A glutamate sits at the rim of a largely hydrophobic, helical patch on 3-dehydroquinate dehydratase from Dehalococcoides mccartyi. This patch was the target of an 89-residue minibinder, which was altered one mutant at a time, each being compared with the incumbent, the best design so far. All structures and outcomes described here were computed, and none was measured.

Target sequence: MKNPPVCCVITRLPEAESLKKSEGAAFYELRLDLLGESWREAAAMLDKPFMATCRRSAEGGSFSGSEEERIGLLEKAAAAGAFMLDIEYSTPHLGEVLKRLRTQSKCLVSHHNFADTPSAGDLKTLVKDMLNYPADIYKVITTATSINDNIKLLNLIKEIPDKKIVAFAMGNLGILSRILCPLAGSPFTYASLNDSNQSASGQMTLAQMIEIYRSVNYENHT

Starting binder: ESEAAEALFSISMKYQDGEISRKEFKSDLKAFYEENSDDDDDDDINELILKILEVLEEDDDDDDDDDDDDELIMLLLKLYALNFRKLIQ

This is the structural model for those sequences.
Amino acid sequence: MKNPPVCCVITRLPEAESLKKSEGAAFYELRLDLLGESWREAAAMLDKPFMATCRRSAEGGSFSGSEEERIGLLEKAAAAGAFMLDIEYSTPHLGEVLKRLRTQSKCLVSHHNFADTPSAGDLKTLVKDMLNYPADIYKVITTATSINDNIKLLNLIKEIPDKKIVAFAMGNLGILSRILCPLAGSPFTYASLNDSNQSASGQMTLAQMIEIYRSVNYENHT
Amino acid sequence: ESEAAEALFSISMKYQDGEISRKEFKSDLKAFYEENSDDDDDDDINELILKILEVLEEDDDDDDDDDDDDELIMLLLKLYALNFRKLIQ
């Protein structure tokens, strides 16, 4: 049984040695809002496909320019070879933005809740509303305030099996949904490149994720 | 079945949340194992529980908790992944 696909997140210009340790990654995410001017150099170093994200400050990112500048930066990333772009559900004029960007790259529509994890019913309603916008993947990220929040996100994925949904909860209480969302049906999950465990709640390294997945696969063979 | 899987999940998460001590976790996990170890579908889970209990015994002998907590956390995450597969079947 193959390991689930893991997207390895790049937030700063990587060292070549760190990239060697990322052989298990399926692809990368370039955080353009964190890389700043270094993003083109980071893209040039990658030997696997990458997607691009320019995260709005309102959704936990560091981008401070106008929306037109942000969308323009995503277009530049597509021109540089990004196979997919992350666009927040809260983006003004999202329908028009998606029409513009989908001619250039695949699009992922994302939503982040930094306060809590809503009820299962409210999560379903959120996804139904997001599905009004055509995208290749829908990403629903919440914040765990209890361990049961992991189950809410995993069930959300299972209950909408005809759509490509990435869903998990941030925070130390949400680690399980991040690890397990591919087993529930998510097309991939996220991990950090290496021991970059500063600030990121519930973030795991690629190596940690792969070790867990191998244990589940190998123990089932005996 | 799913009740056992939910109970194991709860015991483990309470420990990671700090709601129960390491000693309480060891006791609860032992009790769970004794009650559920004869389930023929859970051999991989039972083996992981025994590994976790072994690590918990070793830490009782050593006051310096450093990289050993990382090993325990990884074992717990493996247990959760196996247990979760039973929950979603």

In the starting model, the binder's helix 1 lay against Ile147 and Leu176 of the target. Helix 4 covered a longer stretch, from the target's Leu154 and Leu180 across to Ile212, Val216 and the glutamate, Glu211.

Our model estimated that M13L/M74K/F84I diminished binding. In the binder, Met13 had packed against the target's Ile147 and Leu176, Met74 against Gln208, Glu211 and Ile212, and Phe84 against Leu154 and Leu180. The mutant could not be placed with confidence. Shortening two hydrophobic side chains and charging a third may have loosened the fit, but no single replacement could be blamed.

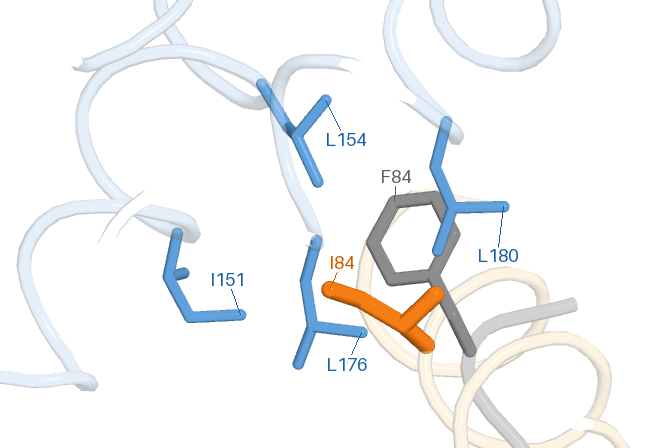
F84I beside Ile151, Leu154, Leu176 and Leu180, with the old side chain in gray, the new one in orange and target residues in blue. These views use one predicted model apiece and draw its polar contacts as dashes; a bond that most other predictions lack is treated as absent in the text.

The interface after D44Y/K78H/R85S was plausibly less stable. The binder's Asp44 had made no lasting contact, but Lys78 had formed a salt bridge with the target's Glu211 while lying against Ile212 and Ser215, and Arg85 had touched Val216. No reliable pose emerged. Histidine is short and mostly neutral, so loss of the salt bridge was one possible cause.

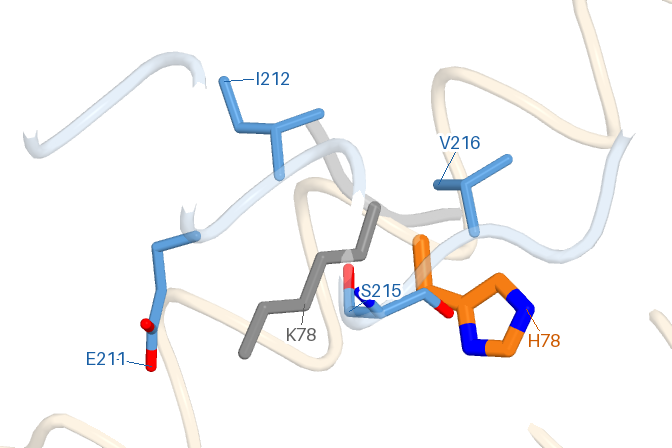
K78H with the target's Glu211, Ile212, Ser215 and Val216.

L82E was predicted to make the binder hold the target less well. Leu82 had rested on the target's Val216, and with glutamate in its place the binding pose became uncertain. A carboxylate is costly to strip of water and gains little from a valine, which probably explained the loss.

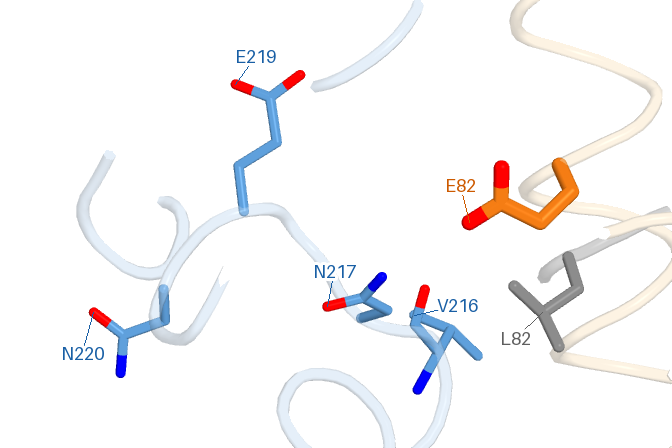
L82E near the target's Val216, Asn217, Glu219 and Asn220.

Against the incumbent, F84Y likely won on binding. The binder's Tyr84 kept the phenylalanine's contacts with the target's Leu154 and Leu180 and added Leu183 and Ala184. Tyrosine preserves the aromatic ring and lengthens it by a hydroxyl, so the gain appeared to come from covering more of the patch. This mutant became the incumbent.

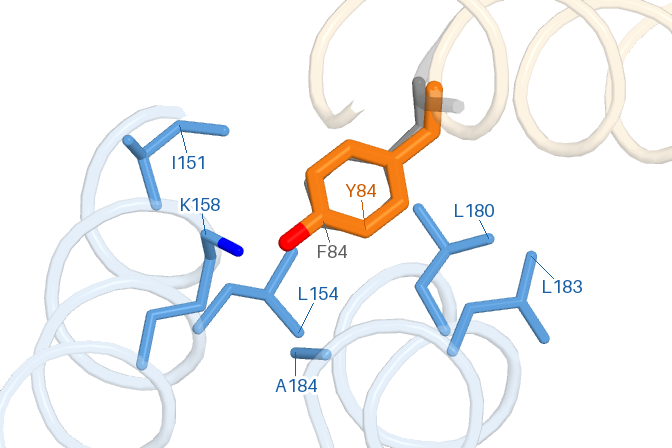
F84Y among the target's Ile151, Leu154, Lys158, Leu180, Leu183 and Ala184.

With D64A/A81I/I88Q applied, binding was expected to fall sharply. The binder's Asp64 lay in a loop with no steady contact, Ala81 had only grazed the target's Leu180, Leu183, Ile212 and Val216, and Ile88 had packed against Lys158 and Leu183. The mutant had no dependable pose. Isoleucine may have crowded position 81, or glutamine may have been too polar at 88; the result could not separate these explanations.

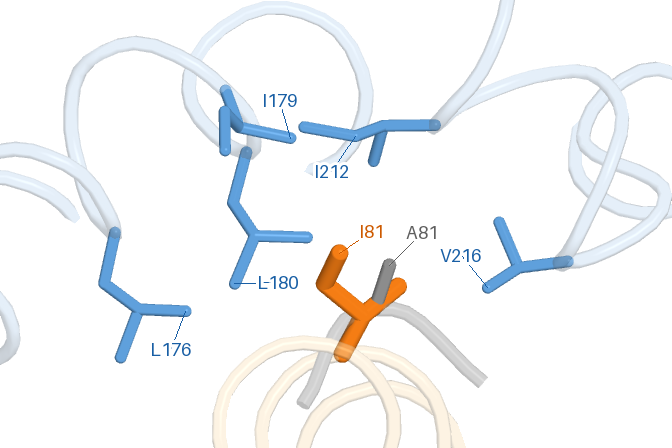
A81I facing the target's Leu176, Ile179, Leu180, Ile212 and Val216.

For Y80S, the computed call was better binding. The binder's Tyr80 had packed against the target's Leu176, whereas serine merely brushed Leu176 and Leu180. Elsewhere, Arg85 gained a contact with the target's Met1. The contacts did not readily explain the improvement, although removing a bulky ring may have let the helix settle more comfortably. Ser80 was carried forward.

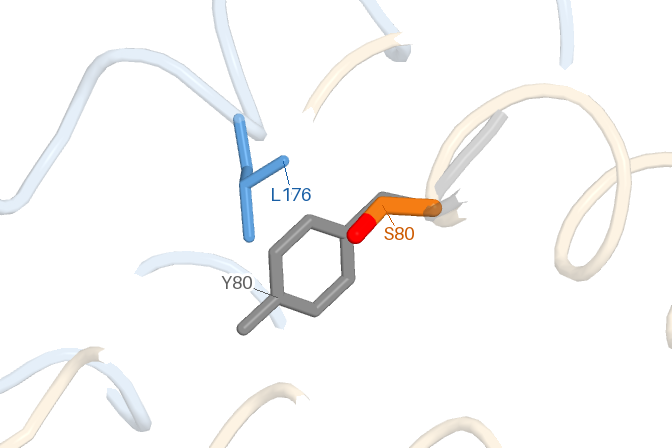
Y80S next to the target's Leu176.

The model estimated that M13Y/D17I/M74K greatly diminished binding. In the incumbent, Met13 touched the target's Ile147, Asn148 and Ile151, Asp17 touched Ile147, and Met74 lay on Glu211 and Ile212. The mutant could not be confidently positioned. Lysine at 74 had now appeared in two losing mutants despite the nearby glutamate, but both had also replaced Met13, so its own effect remained unknown.

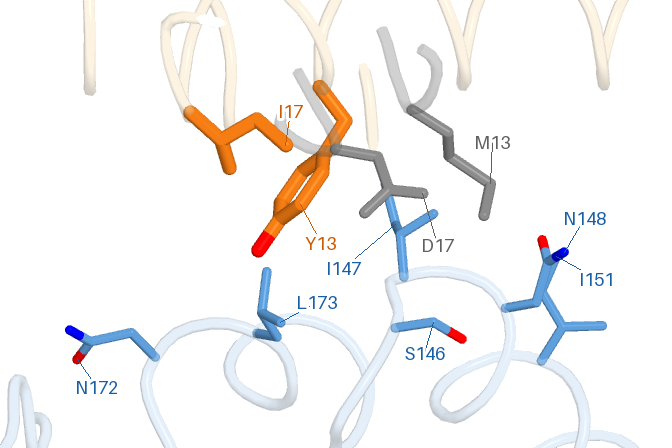
M13Y and D17I near the target's Ser146, Ile147, Asn148, Ile151, Asn172 and Leu173.

After I88L, the interface was plausibly far less stable. Ile88 had packed against the target's Lys158 and Leu183, but leucine found no steady partner and the pose shifted. The binder also lost contacts from Met13 to the target's Ile151, from Met74 to Glu211 and from Leu77 to Met204. The penalty seemed to reflect this wider displacement, which so modest a change in shape did not obviously explain.

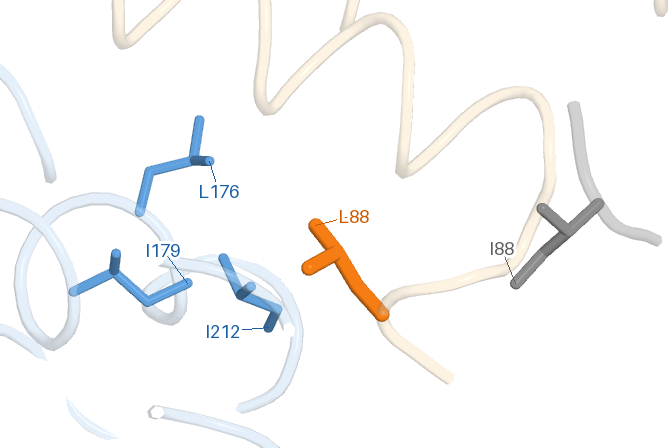
I88L, with the old binder laid onto the new pose, and the target's Leu176, Ile179 and Ile212.

L77I/Y84K/I88M was predicted to make the binder hold the target much less well. Leu77 had nestled among the target's Ile175, Ile179, Met204 and Ile212, while Tyr84 and Ile88 had both reached Leu183. No convincing pose remained. Putting a charged lysine where a ring had covered three leucines was a reasonable suspect, although the other replacements also altered packing residues.

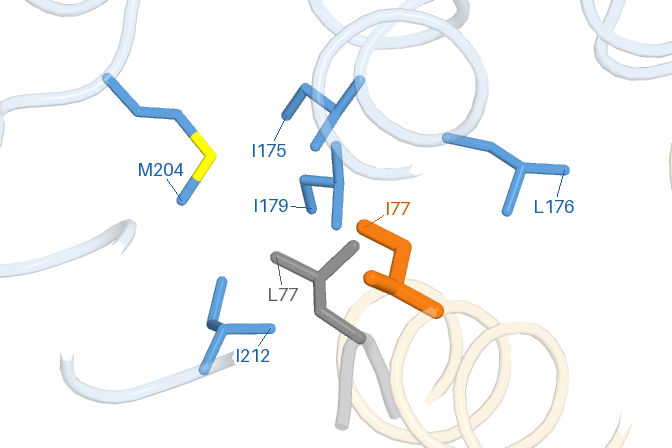
L77I among the target's Ile175, Leu176, Ile179, Met204 and Ile212.

Set against the incumbent, L77Y likely came out ahead on binding. The binder's Tyr77 retained the leucine's contacts with the target's Ile175, Ile179, Met204 and Ile212 and also reached Leu176, although Arg85 lost its contact with the target's Met1. This hydrophobic hollow apparently had room for a ring, whose broad face could touch more of its lining. The replacement was kept.

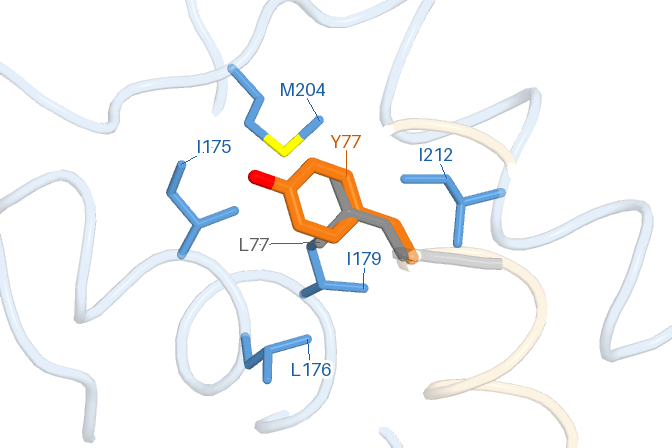
L77Y with the target's Ile175, Leu176, Ile179, Met204 and Ile212.

When K78Q was applied, predicted binding went down. Glutamine still lay against the target's Ile212 and Ser215, but it lost both the packing and the salt bridge with Glu211. The binder's Arg85 also came away from Val216. Because this replacement stood alone, it gave more direct evidence that the lysine's positive charge and reach were useful here.

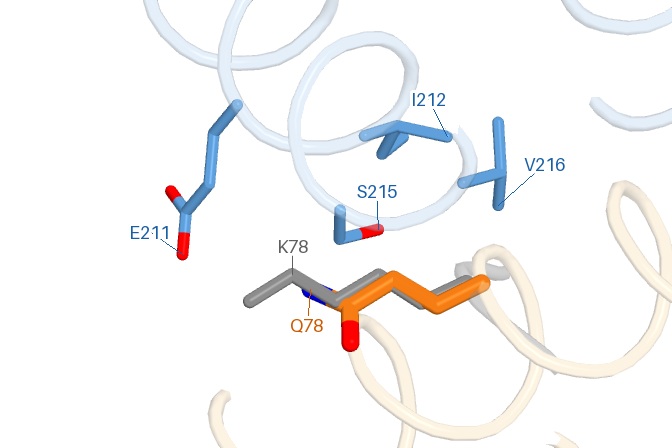
K78Q beside the target's Glu211, Ile212, Ser215 and Val216.

The computed verdict on Q16L/D61G/A81V was stronger binding. The binder's Leu16 kept the glutamine's contact with the target's Ile147 and added Leu176. Val81 packed against Leu180 and Val216, which alanine had scarcely reached, while loop position 61 had no steady contact before or after. Added hydrophobic packing presumably outweighed the loss of a hydrogen bond from Arg85 to the backbone of the target's Val216, but the credit could not be divided. All three replacements entered the incumbent.

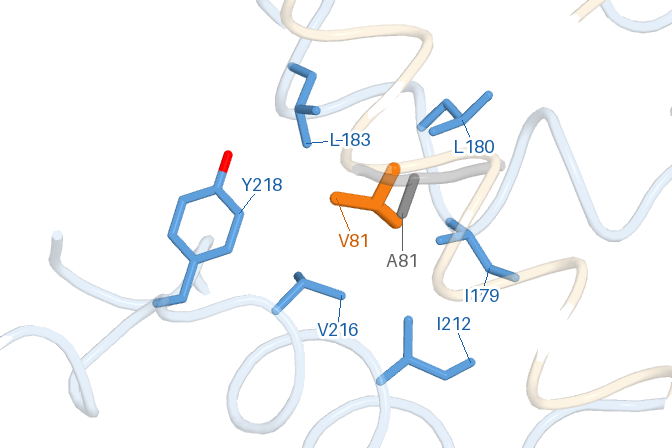
A81V facing the target's Ile179, Leu180, Leu183, Ile212, Val216 and Tyr218.

By the model's estimate, L16F/K78E/I88F weakened binding severely. The binder's Phe16 touched the same target residues as leucine had, but Phe88 kept only Lys158 and lost Leu183. Glu78 packed against Ile212, Ser215 and Val216 and hydrogen bonded to Ser215, yet it placed a negative charge near Glu211, where the salt bridge had been. Helix 1 also lost contacts, from Phe9 to the target's Leu180 and from Met13 to Ile151. Charge repulsion probably contributed, though it was not tested alone.

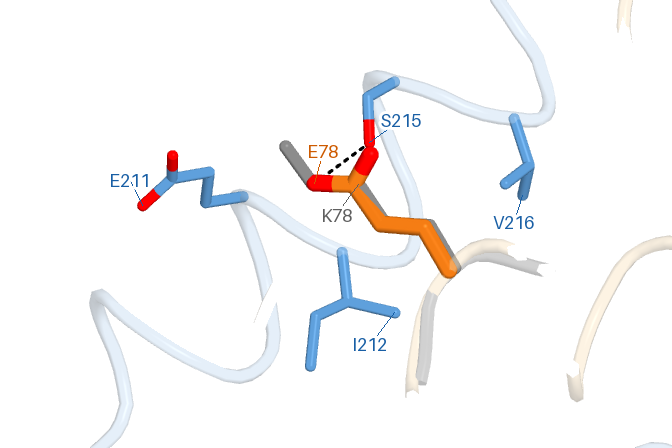
K78E beside the target's Glu211, Ile212, Ser215 and Val216.

The interface after E3P was plausibly about as stable as before. Neither glutamate nor proline at this binder position made steady contact with the target, and proline is often tolerated in the first turn of a helix. The incumbent stood.

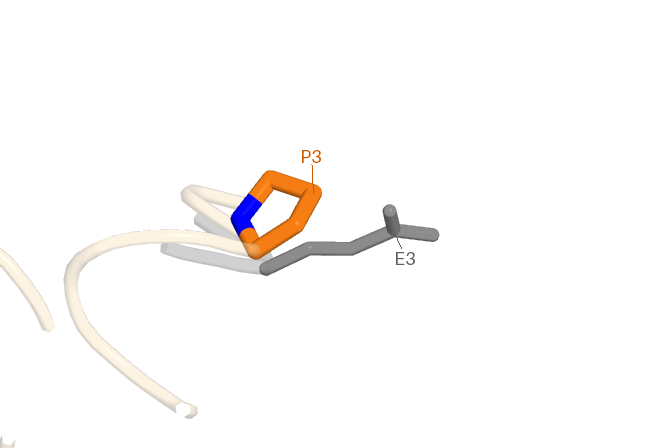
E3P, with no target residue close enough to be drawn.

L48N/V81Q/L82G was expected to leave the binder with a much weaker grip. Val81 and Leu82 had both packed against the target's Val216, and Val81 against Leu180 too; Leu48, in helix 3, had no steady target contact. The mutant's pose was uncertain. Glutamine brought a polar amide to a hydrophobic surface, glycine removed a side chain and favors helices poorly, and asparagine may have disturbed the binder's own fold. Any of these could have mattered.

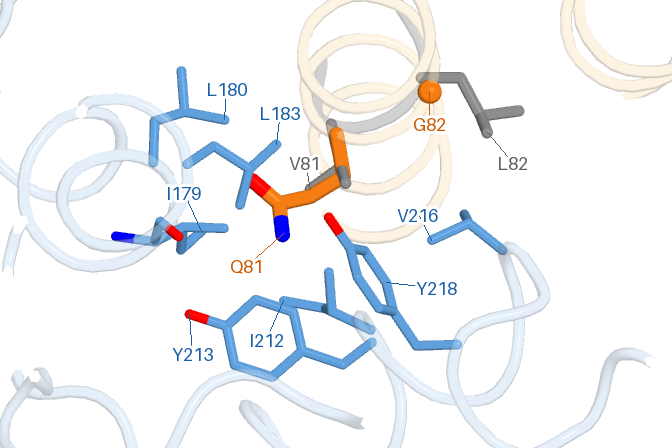
V81Q and L82G, laid onto the earlier design's pose, with the target's Ile179, Leu180, Leu183, Ile212, Tyr213, Val216 and Tyr218.

Against the incumbent, F9I likely lost on binding. The binder's Phe9 had spanned the target's Ile151 and Leu180, whereas isoleucine held neither steadily. Arg85 regained its hydrogen bond to the backbone of Val216, apparently without making up the difference. Hydrophobicity alone seemed insufficient at a position that needed the ring's reach.

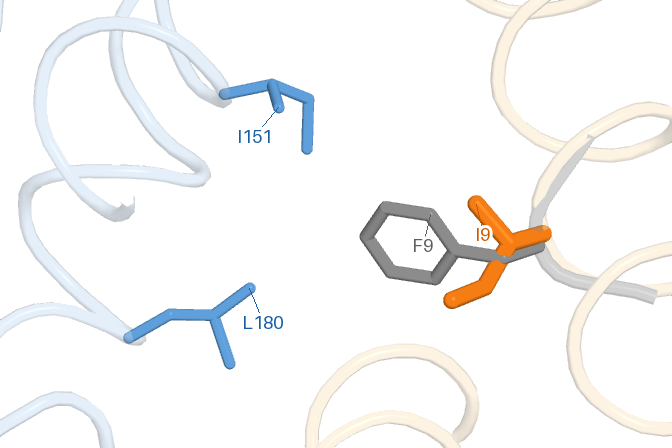
F9I opposite the target's Ile151 and Leu180.

When I88L was applied to the present incumbent, predicted binding stayed roughly flat. This time the binder's Leu88 packed against the target's Lys158 and Leu183, just as isoleucine did. The replacements adopted since its earlier test may have anchored the pose well enough to tolerate it, a reminder that an outcome depends on its background. Ile88 was retained.

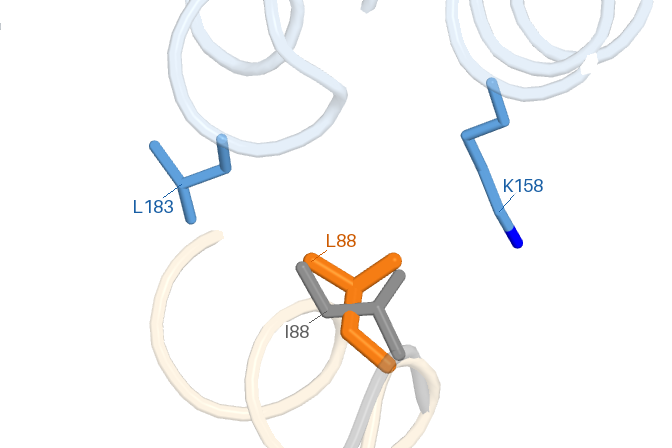
I88L with the target's Lys158 and Leu183.

For K14S, the computed call was no real difference. Although position 14 lay in helix 1 beside the contacting Met13, neither lysine nor serine there engaged the target steadily. The incumbent was unchanged.

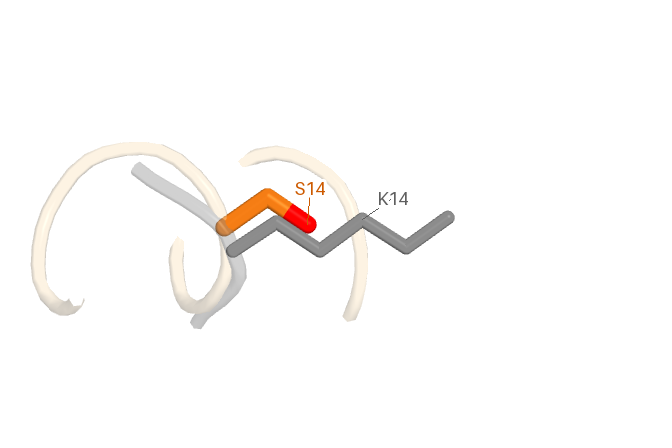
K14S, with no target residue near enough to be shown.

The best design overall therefore carried Q16L/D61G/L77Y/Y80S/A81V/F84Y. It was predicted to bind far better than the starting binder, and its interface was modelled with confidence.

Final binder: ESEAAEALFSISMKYLDGEISRKEFKSDLKAFYEENSDDDDDDDINELILKILEVLEEDDGDDDDDDDDDELIMLLYKLSVLNYRKLIQ

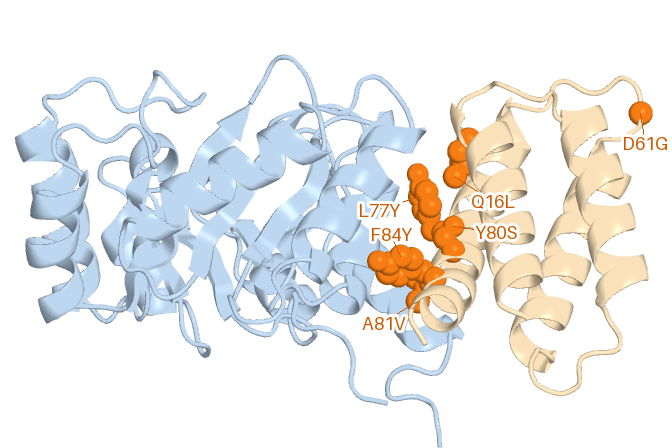
The whole final complex, with the target in pale blue, the binder in pale orange and side chains that differ from the start as orange spheres.

The predictions favored a binder that covered this target's hydrophobic patch with well-fitted side chains, chiefly from helix 4. Tyrosine was preferred at binder position 77, against the target's Ile175, Leu176, Ile179 and Ile212, and at 84, against Leu154, Leu180, Leu183 and Ala184. Between them, serine was better than tyrosine at 80, and valine fitted at 81, though it was never tested alone. Leu82 covered the target's Val216, Met74 lay by Ile212, and position 88 needed to keep an aliphatic contact with Lys158 and Leu183, for which isoleucine served more consistently than leucine. At the rim, position 78 favored a lysine paired with the target's Glu211. On helix 1, the ring of Phe9, together with Met13 and Leu16, covered the target's Ile147, Ile151, Leu176 and Leu180, while Asp17 hydrogen bonded to the backbone of Ile147. The predictions argued against neutralizing or reversing the charge at 78, shortening the side chain at 9 and placing an acid at 82, and, less directly, against glutamine at 81 or lysine at 84.